# A nanobody against a Campylobacterales cytochrome c

## The starting design

The starting design was a 117-residue nanobody (VHH) modelled against a largely helical, acidic face of cytochrome c from Campylobacterales. All structures and binding effects described here were computed, not measured.

Target sequence: MTKFSTLALTALLGMAVMTTTASAGDAAKGQKIYSKKLKAACKMNGGDFAKKHTQDEWEEINEAGKMAEEIAKICGEGVSVKDKLLPFIYDFTNEFASDSGNVPSC

Starting nanobody: QLQLVESGGGLVQAGGSMRLSCAASGFSYIREMGWHRQAPGKQRELVAKIVHDTPDYDDSVKGRFTISRDNTKNTVYLQMNSLKVEDTAVYYCAATVRRRGELTDYWGQGTQVTVSS

Folding the sequences together gives this model.
């Protein structure tokens, strides 16, 4: 039925991860883009940036199409990336949001 | 919620070309968009996907089909050239968004592509 990504990681009590196979790899590209394009201008590492919001808050920003505006709000007016990079930044921030329990490896 | 609307399907002669479109709404930054197809009596299969801006194709369509994406409209396109009768199927648009740390898939209603000999 749910043949779709049912590889469960159940090593720890209370850890209910619905799918983990692609999430770290995809978010790592967003982290790399952040480090290359935003870290210097934002004057904070990617983990501190992602923790400005919860997962639901980053999703609301995505739904509203306001990732570019939010980057400028957090990092300063005029700080931006090309629009095609915003989906990568969103993936990174959702994975490492303040309520995710995840810490970026770098 | 993310909604997907396909267009462009129909009837075409073998050797012909057709372009499918799929517009997404409800999310602005979508990780992955792509196309799957389901022929009568067969399981749904991947045709092509584009993860951010990197395409990937099933071997059966490489060189004939091209996937592309317009992020300003959240629209994905499938250009299908050199169509064969075996390409006849319902083509489904698919999109993947990260929600709560996991990838969530969304599907369109499908559009029929029929290739006649």
């Amino acid at each position: 039925m749910t043949k779709f990504s049912t590889l469960a990681l159940t090593a720890l009590l209370g850890m209910a991860v619905m799918t983990t196979t692609a999430s770290a790899g995809d978010a790592a590209k967003g982290q790399k883009i952040y480090s290359k394009k935003l870290k210097a201008a934002c004057k904070m590492n990617g983990g501190d940036f992602a923790k400005k919001h919860t997962q639901d808050e980053w999703e609301e920003i995505n739904e509203a199409g306001k990732m570019a505006e939010e980057i400028a709000k957090i990092c300063g007016e005029g700080v931006s990336v090309k629009d095609k990079l915003l989906p990568f930044i969103y993936d990174f921030t959702n994975e490492f949001a303040s309520d995710s329990g995840n810490v970026p490896s770098c | 919620q993310l909604q997907l609307v396909e267009s462009g399907g129909g009837l075409v002669q073998a050797g012909g070309s057709m372009r499918l479109s799929c517009a997404a709404s409800g999310f602005s930054y979508i990780r992955e968009m792509g196309w799957h197809r389901q022929a009568p009596g067969k399981q749904r299969e991947l045709v092509a996907k584009i993860v951010h801006d990197t395409p990937d194709y099933d071997d059966s369509v490489k060189g004939r089909f091209t996937i592309s994406r317009d992020n300003t409209k959240n629209t994905v396109y499938l250009q299908m050239n050199s169509l064969k009768v075996e390409d006849t199927a319902v083509y489904y648009c698919a999109a993947t968004v990260r929600r709560r740390g996991e990838l969530t898939d969304y599907w369109g209603q499908g559009t029929q592509v029929t290739v006649s000999s």

Numbering runs sequentially along each chain and follows no antibody scheme.

In CDR1, Phe27 rested against target Asn62 and Glu63, Ser28 hydrogen-bonded to target Asn62 and Gly65, and Arg31 formed a salt bridge with target Asp26. The binder's Tyr29 lay among target Asn62, Gly65, Met67, Leu86 and Pro87. In CDR2, His52 contacted target Phe88 and hydrogen-bonded to Asp91. CDR3 presented arginines to the target's carboxylates: Arg98 to Asp26, Asp91 and Glu95, Arg99 to Glu59, and Arg100 to Asp56.

## CDR3 and the ring side chains of CDR1 and CDR2

After H52D/R99E/E102Q, the binder showed a large loss in predicted affinity relative to the start, and it could not be placed reliably on the target. The mutations put carboxylates where His52 had met target Asp91 and Arg99 had met target Glu59, so charge repulsion is a likely cause. Glu102 had only grazed target Thr19.

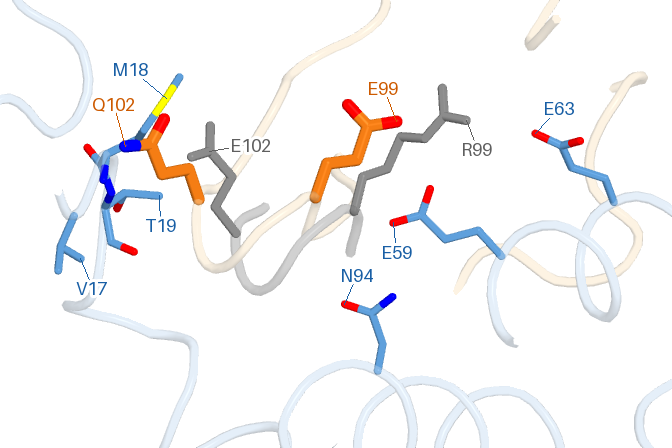
R99E/E102Q laid onto the earlier pose near target Thr19, Glu59 and Glu63, with old side chains gray, new ones orange and target residues blue. In every panel, a dashed line is a polar contact in that particular model; the text follows the consensus of the predictions, so the two can differ.

G101D/L103R/D105N was predicted to be strongly unfavorable for binding, and no dependable complex emerged. The backbone of Gly101 had hydrogen-bonded to target Asn94, whereas Leu103 only brushed target Ala22 and Asp105 had no stable partner. Replacing the flexible glycine may have distorted CDR3, although its effect was not isolated.

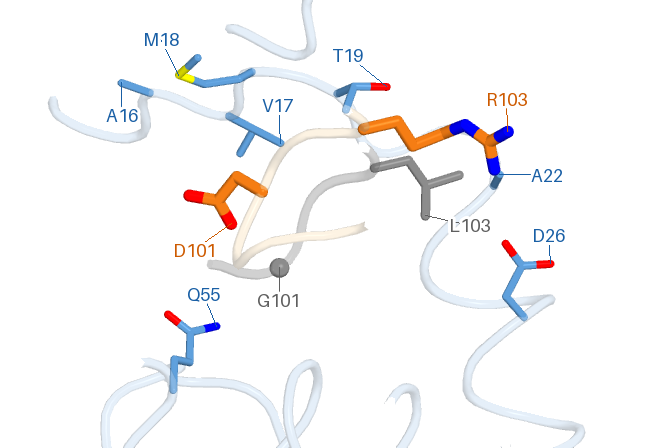
G101D/L103R laid onto the earlier pose, with target Thr19, Ala22, Asp26 and Gln55.

For F27L/D105G, the prediction was much poorer binding, with no well-defined placement. Leucine lacks the flat ring that Phe27 had laid against target Asn62 and Glu63. Asp105 had no lasting target contact, but a glycine there could have loosened CDR3.

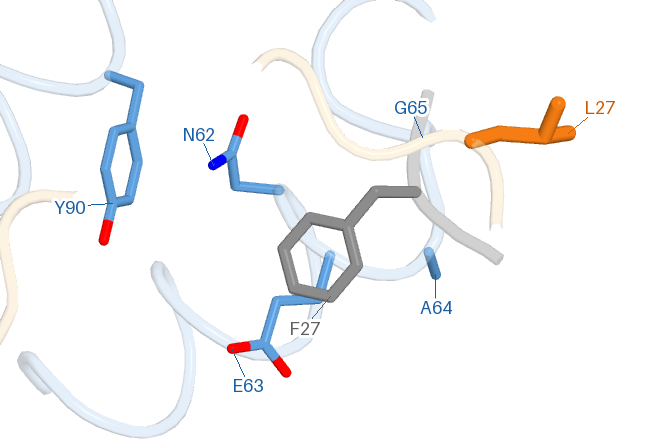
F27L beside target Asn62, Glu63 and Tyr90.

Next came H52Y/D53E, and predicted affinity improved greatly. Tyr52 kept the histidine's contact with target Phe88 and its hydrogen bond to Asp91, and the larger ring also lay against Pro87 and Asp91. Glu53 reached target Lys84, where the shorter aspartate had held no consistent contact. Broader aromatic packing and an acid near a lysine could each have helped. This variant replaced the start as the best design so far.

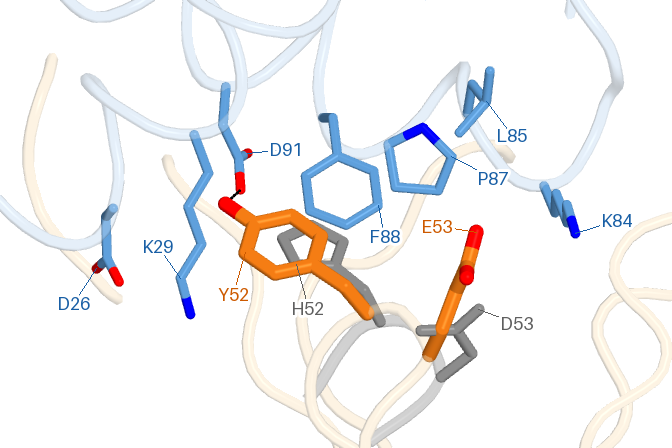
H52Y/D53E with target Lys84, Pro87, Phe88 and Asp91.

## The binder's Tyr29 and its arginines

With Y29F/R98E/R100W, predicted affinity fell far below that of the best design so far, and the binding mode became uncertain. Phenylalanine lacks the hydroxyl through which Tyr29 had bonded to the target backbone at Gly65, Lys66 and Met67. Glu98 reversed a charge that had paired with target Asp26 and Glu95, and Trp100 could not form the salt bridge to target Asp56. Any of these could have contributed.

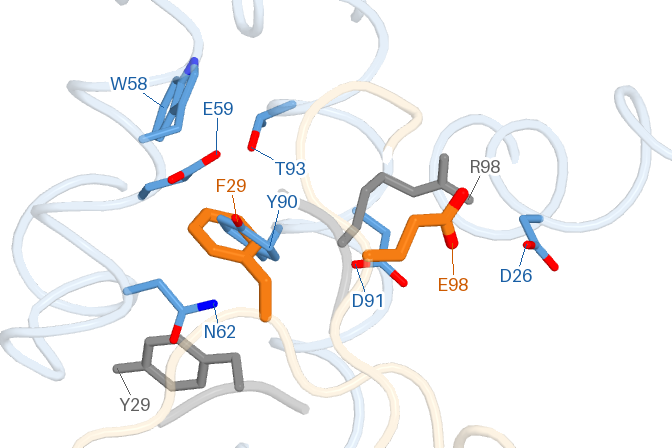
Y29F/R98E laid onto the earlier pose, with target Asp26, Asn62, Tyr90 and Asp91.

Y29T/E53Q/R100S was unfavorable for modelled binding. Thr29 still touched target Leu86 and Pro87 and hydrogen-bonded to Asn62, but lost tyrosine's bonds to the backbone from Gly65 to Met67. Neighboring CDR1 contacts shifted: Gly26 gained a backbone hydrogen bond with target Gly65, and Phe27 came off target Asn62. Gln53 stayed against target Lys84, while Ser100 exchanged the salt bridge with target Asp56 for a hydrogen bond to Glu59. Threonine's short reach is one plausible explanation.

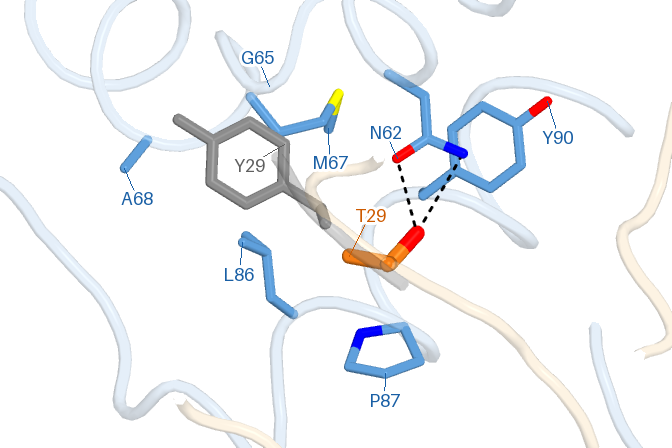
Y29T among target Asn62, Gly65, Met67, Leu86 and Pro87.

The computed result for R31H/E53L/R99D was much poorer binding, without a trustworthy pose. In the best design so far, Arg31 had paired with target Asp26, Arg99 had paired with target Glu63 while lying along Glu59, and Glu53 had touched target Lys84. A mostly neutral histidine and an aspartate probably suited those acidic partners less well than the arginines.

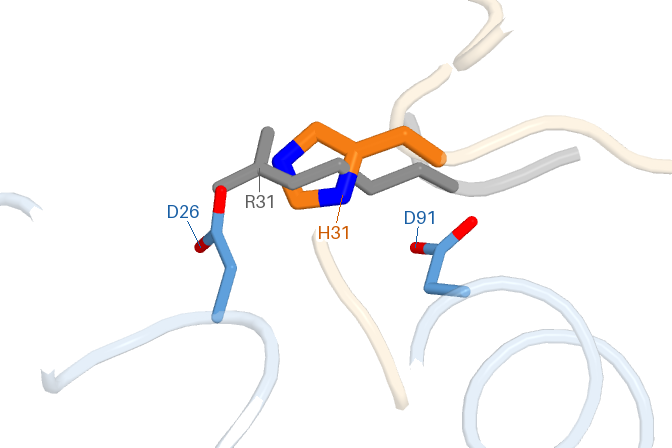
R31H laid onto the earlier pose near target Asp26 and Asp91.

Y29E/Y52L followed, and predicted affinity worsened sharply, leaving the complex unresolved. Glu29 brought a charge to a site lined by target Met67, Leu86 and Pro87, where burying it would probably be costly. Leu52 offered neither a ring for target Phe88 nor a hydrogen bond for Asp91.

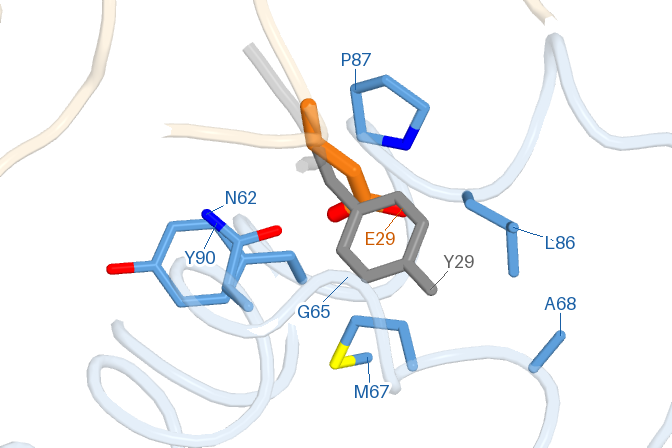
Y29E with target Asn62, Met67, Leu86 and Pro87.

## CDR3 along target Asp56 and Glu59

After E53D/R100H/D105E, the binder showed a gain in predicted affinity over the best design so far. His100 preserved the backbone hydrogen bonds to target Glu59 and Asn94 but gave up the salt bridge to Asp56. Binder position 53, back to its original aspartate, left target Lys84 and only skimmed Phe88. Glu105, like the aspartate before it, had no regular contact. These contacts do not explain the gain. The variant was carried forward, with Tyr52 retained.

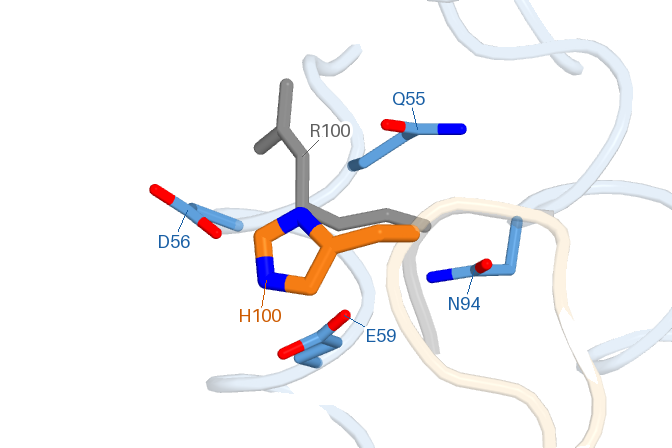
R100H near target Asp56, Glu59 and Asn94, with the old binder laid onto the new pose.

R99K/Y106V was predicted to be unfavorable for binding. Lys99 still lay against target Glu59 but no longer formed the salt bridge, suggesting that arginine's reach and forked tip mattered beyond its charge. Neither residue at binder position 106 engaged the target steadily, though an indirect effect is possible. New contacts from Phe27 to target Tyr90 and from Tyr52 to target Asp26 did not make up the difference.

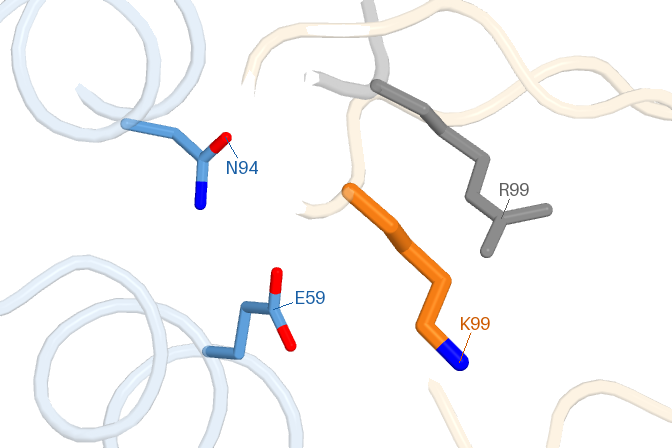
R99K beside target Glu59 and Asn94.

## CDR1 near target Met67 and Asp26

For G26R/Y29Q/R31N, modelled binding was much poorer, and no reliable arrangement was found. Glutamine could not supply Tyr29's ring against target Leu86 and Pro87, and asparagine could not supply Arg31's charge for target Asp26. Arg26 also added bulk where the binder's glycine had just reached target Glu63.

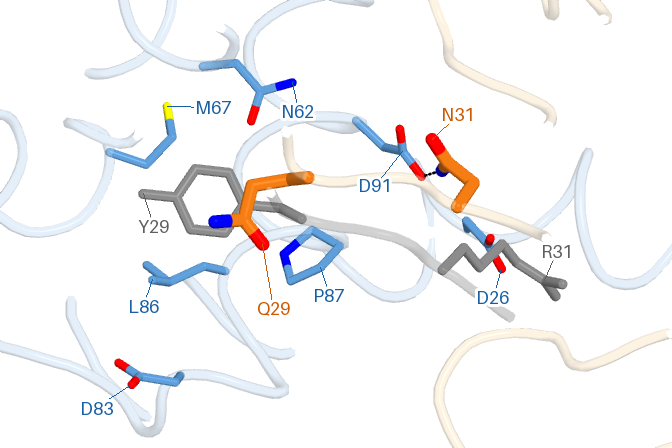
Y29Q/R31N with target Asp26, Asn62, Met67 and Pro87.

The next variant was Y29W/Y106V. Predicted affinity dropped steeply, and the binder's position became unclear. Tryptophan is aromatic, but it may have been too wide for the space by target Met67 and Leu86, and it lacks tyrosine's hydroxyl. Y106V had also appeared in the milder loss with R99K, which points toward Trp29 without proving it responsible.

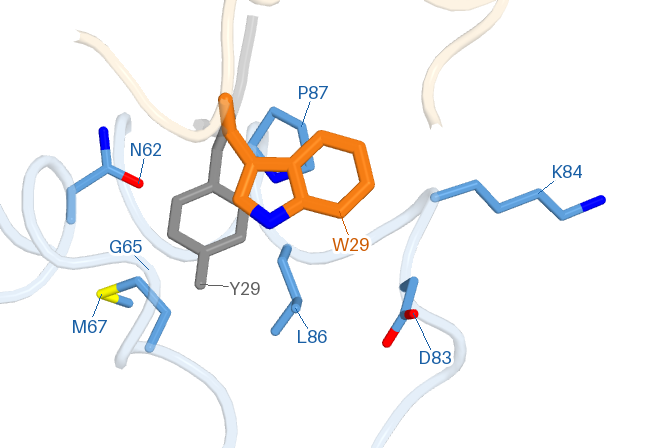
Y29W among target Asn62, Gly65, Met67 and Leu86.

Y29F/R31G/E105K brought a large loss in expected affinity and gave no convincing complex. It removed both the Tyr29 hydroxyl that had bonded to the target backbone and the Arg31 side chain that had paired with target Asp26. Adding a positive charge at binder position 105, which had no consistent target contact, did not compensate.

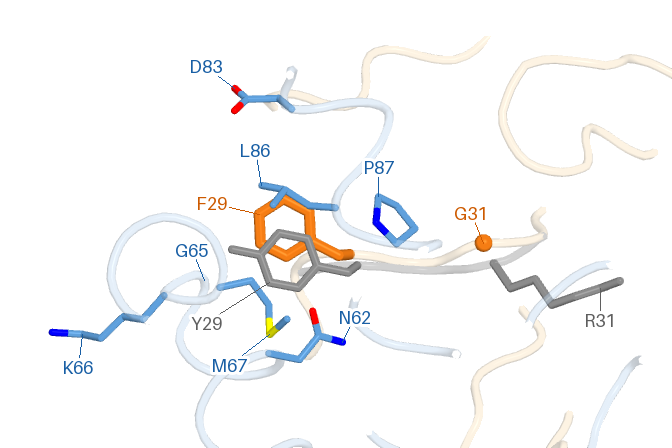
Y29F/R31G, with target Gly65, Lys66, Met67 and Pro87 drawn.

## Contacts across the three loops

R99L/H100R/T104Y was computed to be unfavorable for binding. Leu99 remained against target Glu59 but could not pair with its charge. Arg100 recovered the salt bridge to target Asp56, and Tyr104 picked up target Met18. Binding was predicted to weaken despite these additions, which fits a salt bridge being more useful at binder position 99 than at 100.

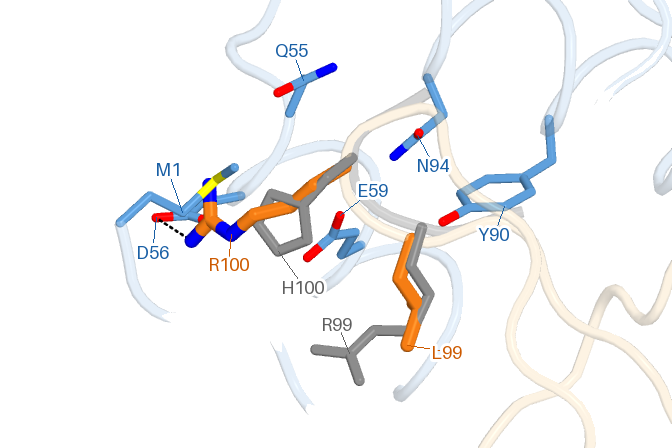
R99L/H100R near target Asp56, Glu59 and Asn94.

The prediction for S28Q/Y29H/V97L was much poorer binding. His29 still sat among target Asn62, Met67, Leu86 and Pro87, but lost the hydrogen bonds to the backbone from Gly65 to Met67. Gln28 touched target Gly65 and kept a backbone bond to Asn62, without the rest of serine's network. Leu97 lost valine's faint contact with target Asn62 and Tyr90, while Phe27 gained contact with that tyrosine. Much of the packing survived, so the missing CDR1 hydrogen bonds are a likely cause.

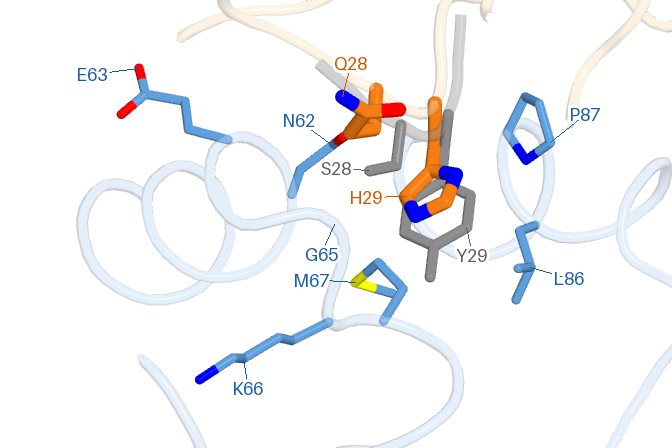
S28Q/Y29H with target Asn62, Gly65, Lys66 and Met67.

R99Y/Y106L came next, and predicted affinity worsened greatly, with no settled binding mode. Tyr99 put a bulky, neutral ring where arginine had paired with target Glu59. Tyr106 had made no persistent target contact, so any cost of replacing it was probably indirect, perhaps through the shape of CDR3.

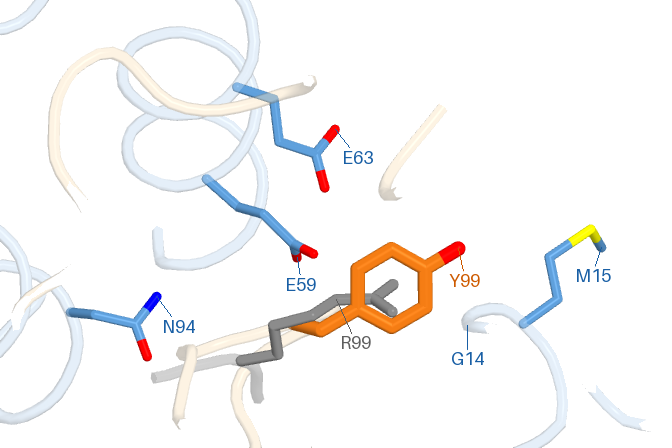
R99Y near target Glu59, Glu63 and Asn94.

After Y52R/D53T, the binder showed a large predicted loss relative to the best design so far and could not be positioned with confidence. Arginine might seem a good partner for target Asp91, but Tyr52 had combined a hydrogen bond to that residue with ring contacts to target Pro87 and Phe88. Asp53 had been marginal to the interface, making the lost tyrosine the likelier cause.

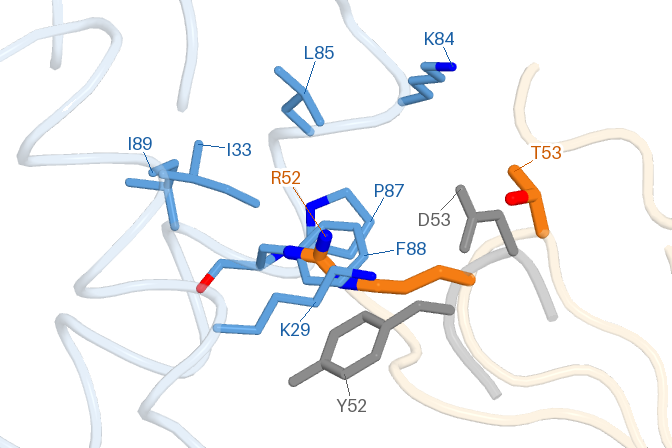
Y52R/D53T laid onto the earlier pose, with target Lys84, Pro87 and Phe88.

Y29R/Y52K/R98N was strongly unfavorable for predicted binding and yielded no credible placement. Flexible, charged side chains replaced the tyrosines around target Pro87, while Asn98 removed the charge that had paired with target Asp26 and Glu95. Even on this acidic face, positive charge appeared useful only in particular places.

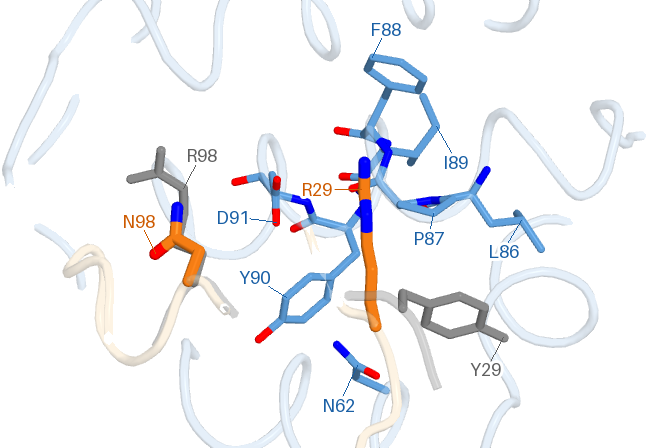
Y29R/R98N laid onto the earlier pose, with target Asn62, Pro87, Tyr90 and Asp91.

## The whole interface

The best design overall came from H52Y/D53E followed by E53D/R100H/D105E. Because position 53 reverted, it differed from the start by H52Y/R100H/D105E. It was predicted to bind far better than the start, with moderate confidence in the modelled interface.

Final nanobody: QLQLVESGGGLVQAGGSMRLSCAASGFSYIREMGWHRQAPGKQRELVAKIVYDTPDYDDSVKGRFTISRDNTKNTVYLQMNSLKVEDTAVYYCAATVRRHGELTEYWGQGTQVTVSS

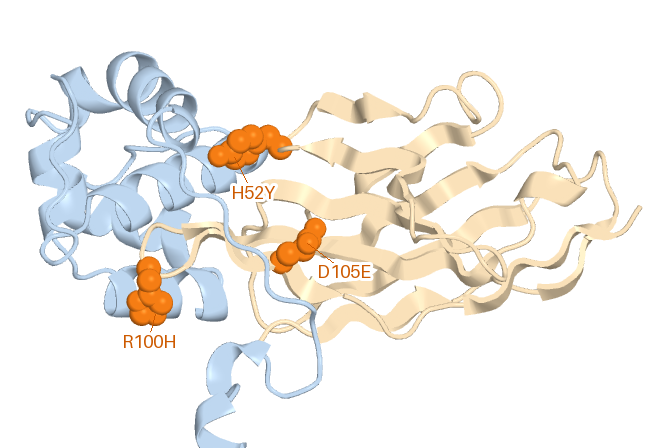
The final complex, with the target pale blue, the binder pale orange and side chains that differ from the start as orange spheres.

Every variant combined mutations, so preferences at single positions remain inferences. Around target Pro87, the predictions favored tyrosines at binder positions 29 and 52, each combining ring packing with hydrogen bonding: Tyr29 to the target backbone from Gly65 to Met67, and Tyr52 to target Asp91. They also favored keeping the aromatic Phe27 and the small, polar Ser28 against target Asn62.

Opposite the acidic patches, the predictions favored arginine at binder position 31 for target Asp26, at 98 for target Asp26 and Glu95, and at 99 for target Glu59. His100 and Gly101 held the target through their backbones, and the best design needed neither a salt bridge at position 100 nor a contact from position 53 to target Lys84.

The changes to avoid, on these predictions, were acids facing the target's carboxylates, substitutes for Arg99 (even lysine), a larger residue in place of Gly101, and any replacement of Tyr29 or Tyr52 that gave up the ring or its hydroxyl.